# Designing an antibody Fv against a BrnT family toxin

Target, a bacterial BrnT family toxin: MTVKKLIWDGWNIEHIARHNVTKDEVEELCTYQPIVEKGYGGRIRLIGPTNSGRMLGIVLAPKSDKIYYVVTARPASRKERKAYEQKNTKI

Starting Fv, with heavy (HC) and light (LC) chains each numbered sequentially: VH: QVQLQQPGAELVKPGASVKLSCKASGYTSTSSSTHWVKQRPGRGLEWIGRIYPADGYLKYNEKFKSKATLTVDKPSSTAYMQLSSLTSEDSAVYYCARLGQRSRLTFAYWGQGTTVTVSS VL: QAVVTQESALTTSPGETVTLTCRSSTGAVTEKIPVNWVQEKPDHLFTGLIGGNNNRFPGVPARFSGSLIGNKAALTITGAQTEDEAIYFCALTYGLISVFGGGTKLTVL

The predicted pose of the binder on its target:
């Protein structure tokens, strides 16, 4: 999966700030190799670390080819961390 | 400017355990991981694992999973690595390393290393 | 398991340009694989040089630069100096796991 652009507005920036997540952290995670899971309603979940080692779970809504609206972002749950580790057990 | 302080040497007996410390000063953010690295004489560097201090989230190199235990003490800004069931193969210099303030600099700051000698 | 390969040794002269490379056994080194370059000087003095593709750590001289060349990461020293004689390690980060190369001994004569 390739993310060309993330769509930001005042609502979603403030929404993820409630989880102590910054716009820059979300942008960084989408540059690296997150795991991708299908969500409900055509949404996409990304799970992966930032460079600092913080593991995040992100929900994106597709808007056009490789362009996504950030629905939410928060620290990854224990289940999400396990899912990431299982798919990245061999390097 | 971040400094990582490690004790210089540890002399230990086979079969024992040792707990190595890495105290950060000058930069007290808990938002970056501490990494641990092993160097044996004439050999390269081996990555042991990392710990994220805010929530204690860990990842180990599989080779070291049963050897090393990583912990943090957030109030003192100190990371720890315990090495168990020591053998001569564990004699090495052990470094801690942390990110710089920029998110892309993973191994920016290094401790001076602790030389562990496992006496026969 | 990923194996990260570097030249074992390179020799250069003051004022010359030298390039060190870092290859992954898993495939091409791309922007999606964070690369870090680290310098080891005598008595185990380790200093971070570059993170990502070309983000120098503060205080690192501008003669050090990082890039992606072909399928490899590269560290270029433009106008090498005698104090640049050291061992240089690259580290590749695959998600949560980092792997170091074997290191390159750079001699400046």
């Amino acid at each position: 999966m390739t993310v060309k652009k993330l769509i930001w507005d005042g609502w979603n920036i403030e929404h993820i700030a409630r989880h102590n997540v910054t716009k820059d952290e979300v942008e960084e995670l989408c540059t690296y190799q997150p795991i991708v899971e299908k969500g409900y309603g055509g949404r996409i979940r990304l799970i992966g670390p930032t460079n600092s080692g913080r593991m995040l779970g992100i929900v994106l809504a597709p808007k056009s080819d490789k362009i996504y609206y950030v629905v939410t972002a928060r620290p990854a749950s224990r289940k999400e961390r396990k899912a990431y580790e299982q798919k990245n057990t061999k390097i | 400017q971040v400094q990582l302080q490690q004790p210089g040497a540890e002399l230990v007996k086979p079969g024992a355990s040792v707990k190595l410390s890495c105290k950060a000063s000058g930069y007290t953010s808990t938002s970056s991981s501490t990494h641990w690295v092993k160097q044996r004489p004439g050999r390269g560097l081996e990555w042991i694992g990392r710990i994220y201090p805010a929530d204690g989230y860990l990842k180990y190199n599989e080779k070291f999973k049963s050897k090393a235990t990583l912990t943090v003490d957030k109030p003192s800004s100190t990371a720890y690595m315990q090495l168990s069931s020591l053998t001569s193969e564990d004699s090495a210099v052990y470094y801690c390393a942390r990110l710089g303030q920029r998110s892309r600099l993973t191994f920016a700051y290094w401790g001076q290393g602790t030389t562990v000698t496992v006496s026969s | 398991q990923a194996v990260v390969t570097q030249e074992s040794a390179l020799t250069t002269s003051p004022g010359e340009t030298v390039t060190l490379t870092c290859r992954s056994s898993t495939g091409a080194v791309t922007e999606k694989i964070p690369v870090n370059w680290v310098q080891e000087k005598p008595d185990h003095l380790f200093t971070g040089l570059i993170g990502g593709n070309n983000n120098r750590f503060p205080g690192v001289p501008a003669r050090f630069s990082g890039s992606l060349i072909g399928n490899k990461a590269a560290l270029t020293i433009t106008g090498a100096q005698t104090e640049d004689e050291a061992i240089y390690f690259c580290a590749l980060t695959y998600g949560l796991i980092s792997v170091f190369g074997g290191g390159t001994k750079l001699t400046v004569l």

All structures and outcomes here are computed rather than measured, with each change judged by its effect on a predicted interface.

## Round 1: HC Q101R + LC I33V + LC P34R

In CDR-L1, LC P34 rests against target Y32, while LC I33, like HC Q101 in CDR-H3, has no consistent partner. What happens with two arginines and a smaller valine?

Result: Predicted binding is improved, and this becomes the parent sequence. LC R34 keeps the Y32 contact, packs against target N51, and hydrogen-bonds to N51 and the target P49 backbone. LC V33 only grazes Y32 and HC R101 finds no partner, so the reach of LC R34 is the likeliest cause, though it is not isolated.

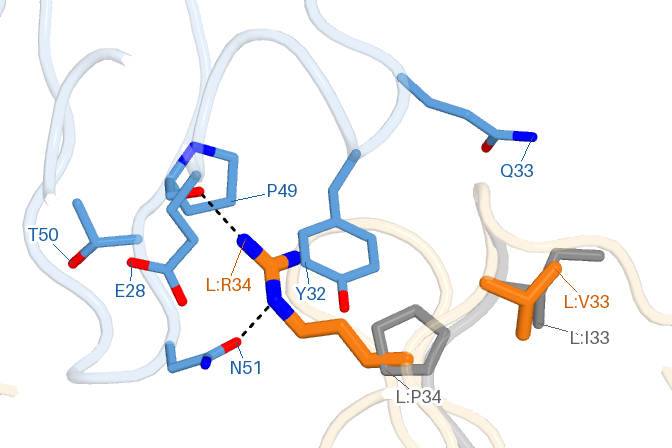
LC P34R and LC I33V near target Y32, P49 and N51, with old side chains gray, new ones orange and target residues blue. Each close-up shows one of several predicted models, with close polar atoms joined by dashes; the text goes by what most predictions agree on, which may be fewer bonds.

## Round 2: HC S31N + HC S33D

In CDR-H1, HC S31 brushes target S52, and HC S33 hydrogen-bonds to the S52 backbone through both its backbone and side chain. How do larger polar residues fare?

Result: The pair gives a predicted loss and is dropped. HC D33 keeps only the backbone bond, and HC N31 makes no lasting contact. Packing also disappears between HC L99 and target N51, and between LC K32 and target Q33. Either change could be responsible.

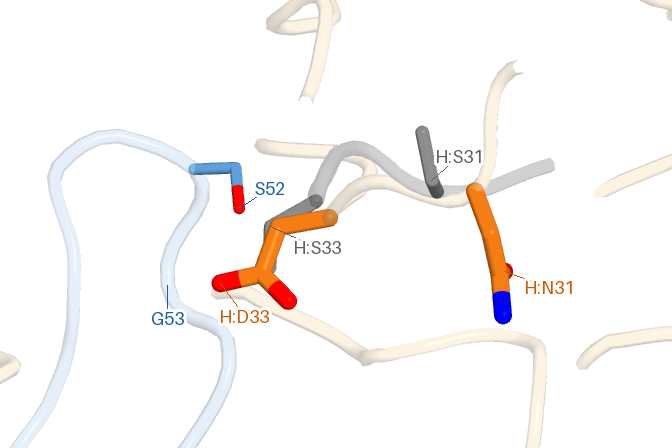
HC S33D and HC S31N beside target S52 and G53.

## Round 3: HC T106L

HC T106, in CDR-H3, only just reaches target N51 in the parent sequence. What does a longer, nonpolar side chain do here?

Result: There is a large predicted gain, and the change is kept. HC L106 packs against N51, while LC R34 gives up its own packing there but retains its hydrogen bonds. HC S32 also settles against target S52. Leucine probably fills the space beside N51 better than threonine.

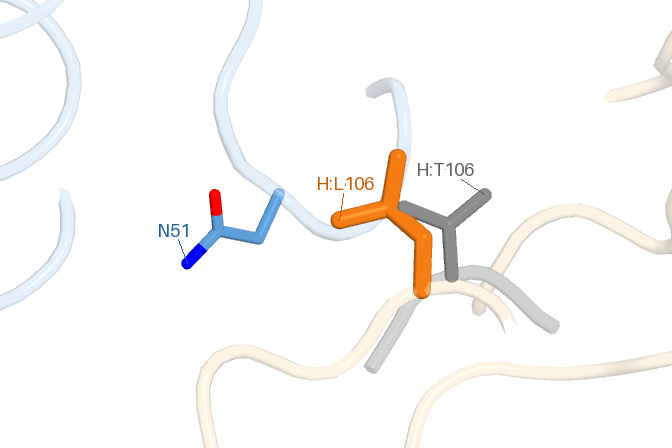
HC T106L beside target N51.

## Round 4: HC L99I + LC V33I + LC R34Y

HC L99, in CDR-H3, lies against target N51 and S52. LC V33 grazes target Y32, and LC R34 contacts target Y32, P49 and N51. What follows from two isoleucines and a tyrosine?

Result: Predicted binding is greatly reduced, so the parent sequence stands. HC I99 keeps both contacts, and LC I33 brushes target Q33. LC Y34 engages Y32 and N51 but lacks the P49 backbone bond, a possible cause. Elsewhere, LC L96 gains packing while HC S32 and LC K32 lose it.

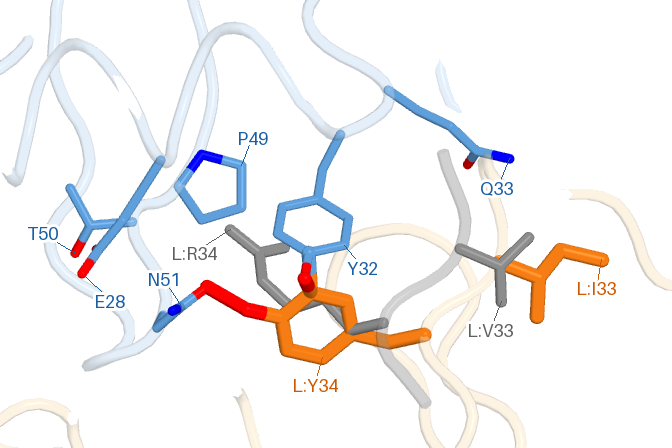
LC R34Y and LC V33I near target Y32, Q33, P49 and N51.

## Round 5: HC S32N + HC L99M

HC S32, in CDR-H1, sits against target S52, and HC L99 covers target N51 and S52. How does this loop receive longer side chains?

Result: The pair is predicted to destabilize the complex and is set aside. HC M99 retains both contacts and HC R50 gains a bond to the N51 backbone, but HC N32 only skims S52. A looser fit there may contribute, although the two changes cannot be separated.

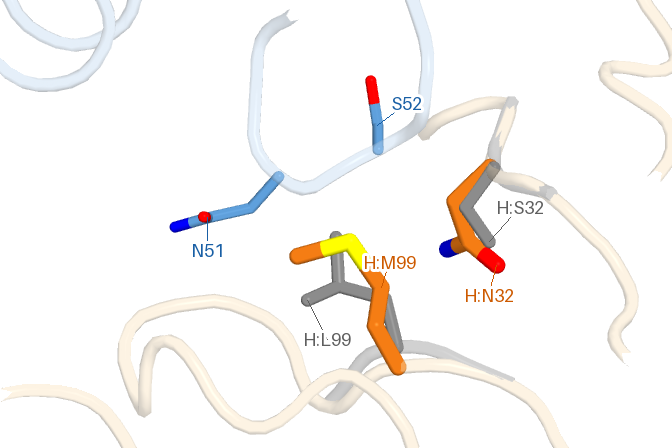
HC L99M and HC S32N beside target N51 and S52.

## Round 6: HC S33N + LC R34Q

HC S33 bonds to the target S52 backbone, while LC R34 bonds to target P49 and N51 and leans on Y32. What happens when both become amides?

Result: Predicted binding is reduced, and neither change is kept. HC N33 retains only its backbone bond. LC Q34 holds Y32 and N51 but misses P49, perhaps because glutamine is shorter. The lost bonds apparently outweigh new contacts from HC R50 to target G53 and LC L96 to target Y84.

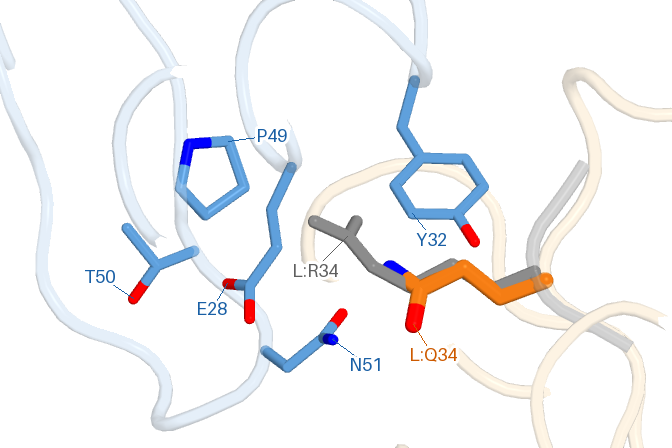
LC R34Q near target Y32, P49 and N51.

## Round 7: LC V33I + LC R34Y

LC V33 lightly touches target Y32, and LC R34 spans target Y32, P49 and N51. How do these changes behave with HC L99 left in place?

Result: A large predicted loss leaves the parent sequence as it is. LC I33 has no regular partner. LC Y34 packs against target T31, Y32 and N51 and bonds to N51, but not to P49. Extra aromatic packing seems a poor substitute for arginine, and the loss does not require HC L99I.

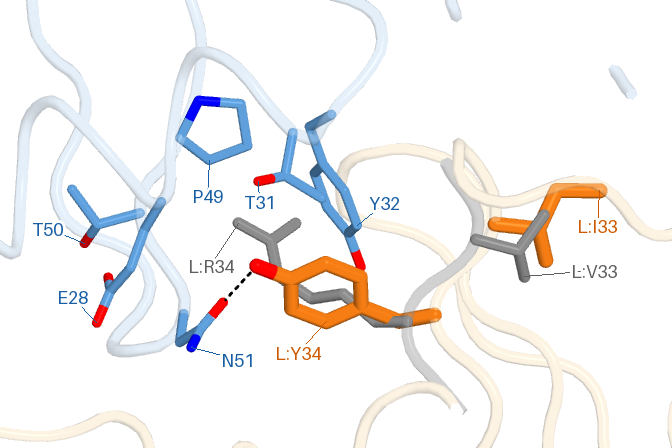
LC R34Y and LC V33I near target T31, Y32, P49 and N51.

## Round 8: HC Y52H + HC L99I

HC Y52, in CDR-H2, lies across target S52, G53 and R54, while HC L99 meets target N51 and S52. What do a smaller ring and different branching do?

Result: They are predicted to destabilize the complex strongly and are discarded. HC H52 reaches G53 and R54 but no longer S52, and HC I99 keeps its partners. Reduced coverage of the loop may matter, though a cost from isoleucine cannot be excluded.

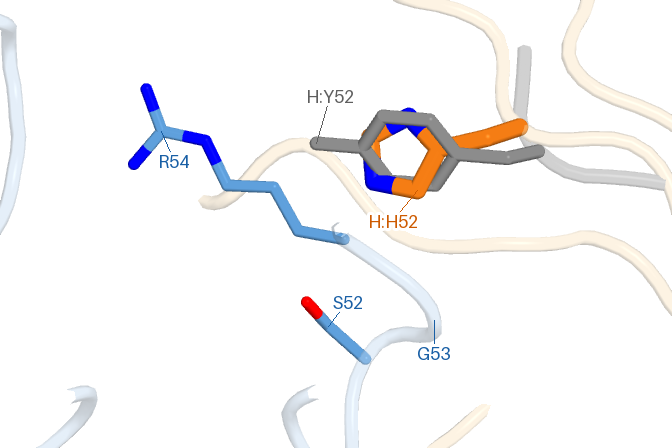
HC Y52H beside target S52, G53 and R54.

## Round 9: HC Y52W + HC D55E + HC L106Y

HC Y52 covers target S52 through R54, its CDR-H2 neighbor HC D55 forms a salt bridge with target R81, and HC L106 meets target N51. What if all three grow?

Result: Predicted binding is sharply reduced, and the parent sequence stays. The Fv cannot be placed reliably on the target, so no contacts explain the loss. Crowding is one possibility.

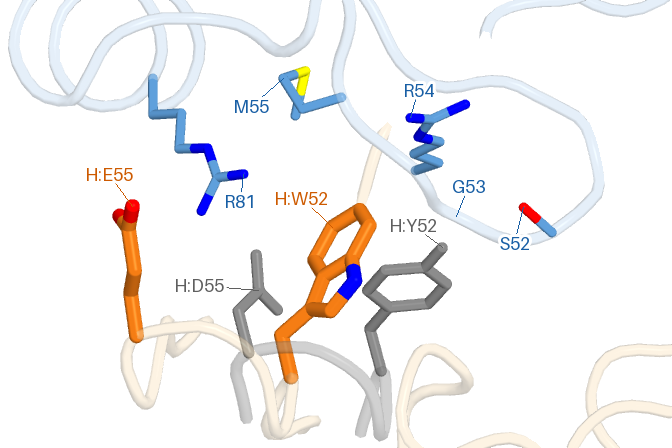
HC Y52W and HC D55E near target S52, G53, R54, M55 and R81.

## Round 10: HC S31D + LC V33G + LC G95I

All three make only glancing contacts: HC S31 with target S52, LC V33 with target Y32, and LC G95, in CDR-L3, with target P49 and Y84. What comes of adding a charge and redistributing bulk?

Result: The set brings a large predicted loss and is rejected. The modelled arrangement is too uncertain to read contacts from. Adding one glycine and removing another could alter the light-chain loops, but no single change can be blamed.

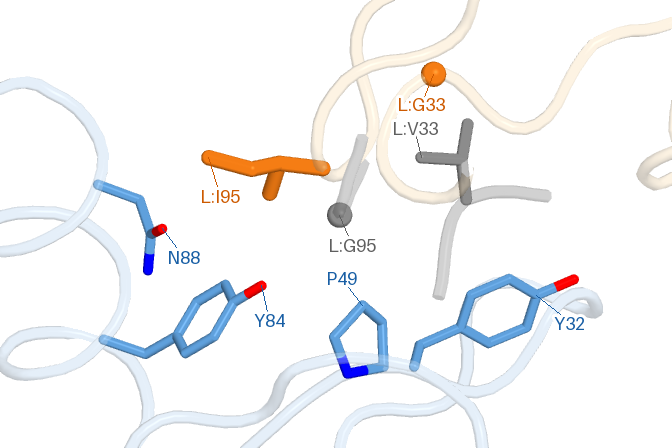
LC G95I and LC V33G near target Y32, P49, Y84 and N88.

## Round 11: LC V33G

LC V33 makes only a faint contact with target Y32. What does removing this side chain alone do?

Result: Predicted binding is greatly reduced, so valine stays. LC G33 has no stable contact, and neighboring LC R34 loses its bond to target N51, although HC R50 gains one to that residue's backbone. A side chain here probably steadies CDR-L1 and helps position the arginine.

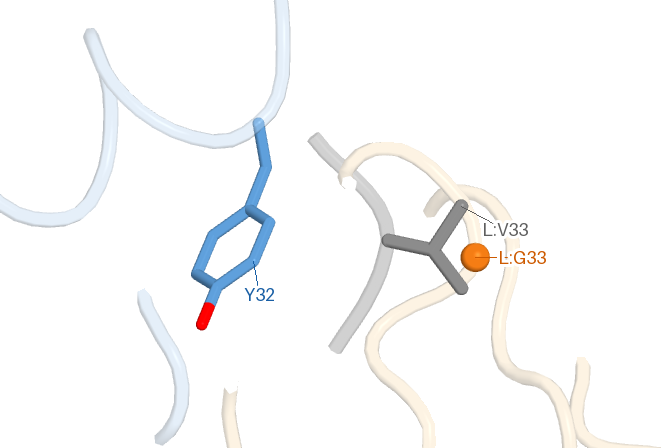
LC V33G beside target Y32.

## Round 12: LC R34Y

LC R34 rests on target Y32 and bonds to target N51 and the P49 backbone. How does tyrosine fare as the only change?

Result: It is predicted to destabilize the complex severely and is not kept. No dependable binding geometry emerges, so the mechanism remains uncertain. This change alone is enough for a large loss, and it could account for rounds 4 and 7.

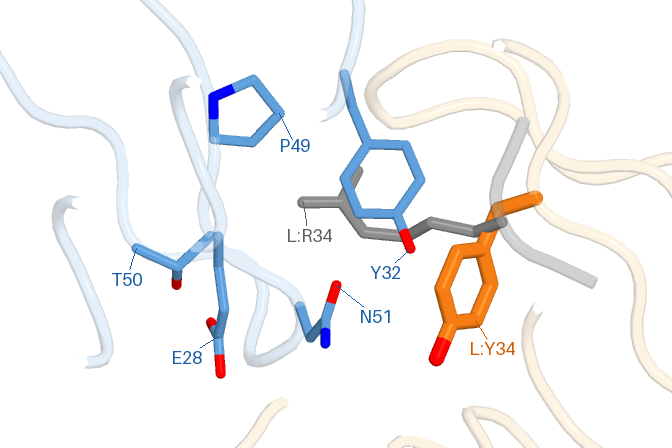
LC R34Y near target E28, Y32, P49, T50 and N51.

## Round 13: HC S33D

HC S33 holds the target S52 backbone through its own backbone and its hydroxyl. What does aspartate do by itself?

Result: Predicted binding is essentially unchanged, and the parent sequence is retained. HC D33 keeps the backbone bond and packs against S52, perhaps offsetting the lost hydroxyl bond. The loss in round 2 therefore points to HC S31N or to the combination.

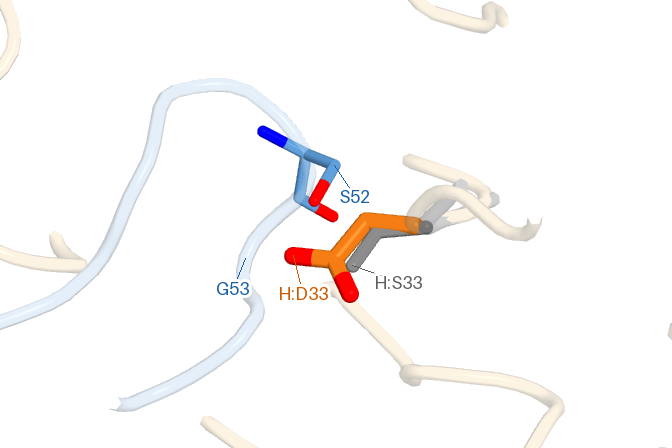
HC S33D beside target S52 and G53.

## Round 14: HC Y57T + LC V33I

HC Y57, in CDR-H2, lies against target M55, R81 and E85 and hydrogen-bonds to E85. LC V33 skims target Y32. What happens when the ring gives way to threonine and the starting isoleucine returns?

Result: The pair is predicted to stabilize the complex and enters the parent sequence. HC T57 bonds to R81, HC D55 adds packing there, and HC K59 bonds to the backbones of target E85 and N88. LC I33 still only skims Y32. Removing the ring may let CDR-H2 fit the target helix better, though that change is not tested alone.

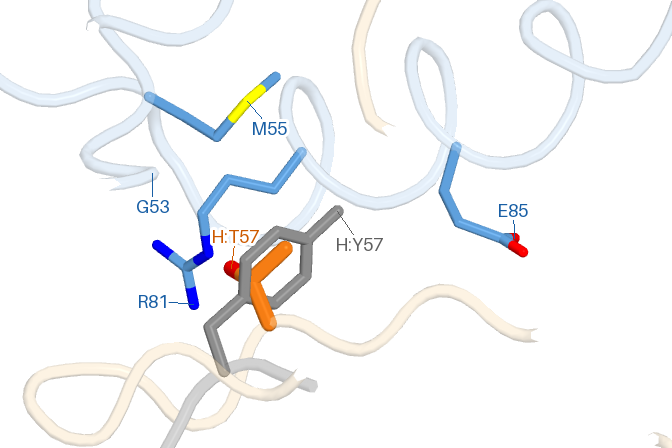
HC Y57T near target G53, M55, R81 and E85.

## Round 15: HC S33D + HC L99I + LC R34Y

HC S33 bonds to target S52, HC L99 covers target N51 and S52, and LC R34 engages target Y32, P49 and N51. How do these changes combine in the new parent sequence?

Result: They produce a large predicted loss and are dropped. The Fv's placement is too doubtful to assign contacts. LC R34Y is the likeliest cause, given its effect alone.

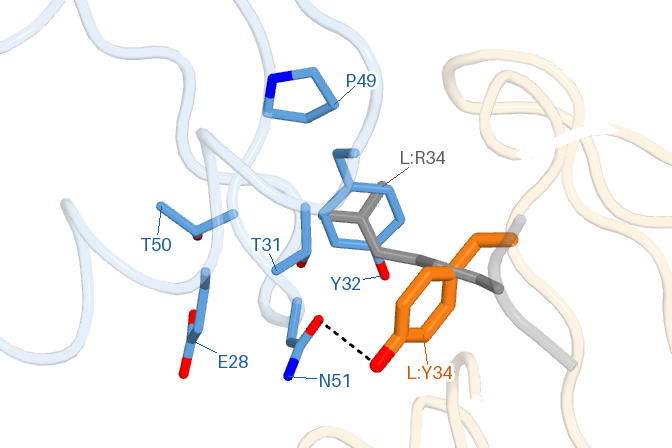
LC R34Y near target T31, Y32, P49 and N51.

## The final design

The best design comes from round 14 and carries HC Y57T + HC Q101R + HC T106L + LC P34R, with LC I33 restored. Its predicted binding is greatly improved over the start, and its interface is modelled with confidence.

Final sequence: VH: QVQLQQPGAELVKPGASVKLSCKASGYTSTSSSTHWVKQRPGRGLEWIGRIYPADGTLKYNEKFKSKATLTVDKPSSTAYMQLSSLTSEDSAVYYCARLGRRSRLLFAYWGQGTTVTVSS VL: QAVVTQESALTTSPGETVTLTCRSSTGAVTEKIRVNWVQEKPDHLFTGLIGGNNNRFPGVPARFSGSLIGNKAALTITGAQTEDEAIYFCALTYGLISVFGGGTKLTVL

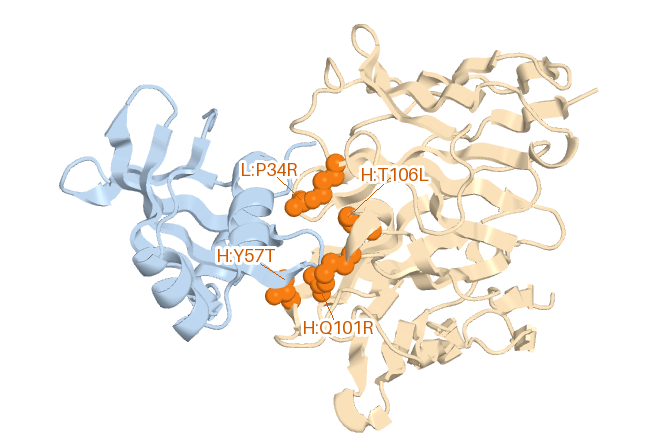
The whole final complex, with the target pale blue, the binder pale orange and side chains that differ from the start as orange spheres.

## What this target wants from a binder

The predictions favor a binder that surrounds target P49 through R54. Arginine at LC 34 appears to supply the length and hydrogen-bond donors to reach both P49 and N51. Leucine at HC 106 packs against N51 and gives the only gain traced to a single change. HC L99 and HC Y52 cover the adjoining surface and are best retained, although neither is varied alone. HC 33 supplies a backbone bond to target S52 with either serine or aspartate.

At the target helix, the favored arrangement is polar, with HC D55 and a small HC T57 facing target R81, and HC K59 forming a salt bridge with target E85. LC Y94, L96 and I97 add largely nonpolar packing, including against the target's C-terminal tail. At LC 33, valine or isoleucine seems to support the loop despite little direct contact.

The predictions most clearly disfavor tyrosine at LC 34 and glycine at LC 33. They also argue against enlarging HC 52, 55 and 106 together.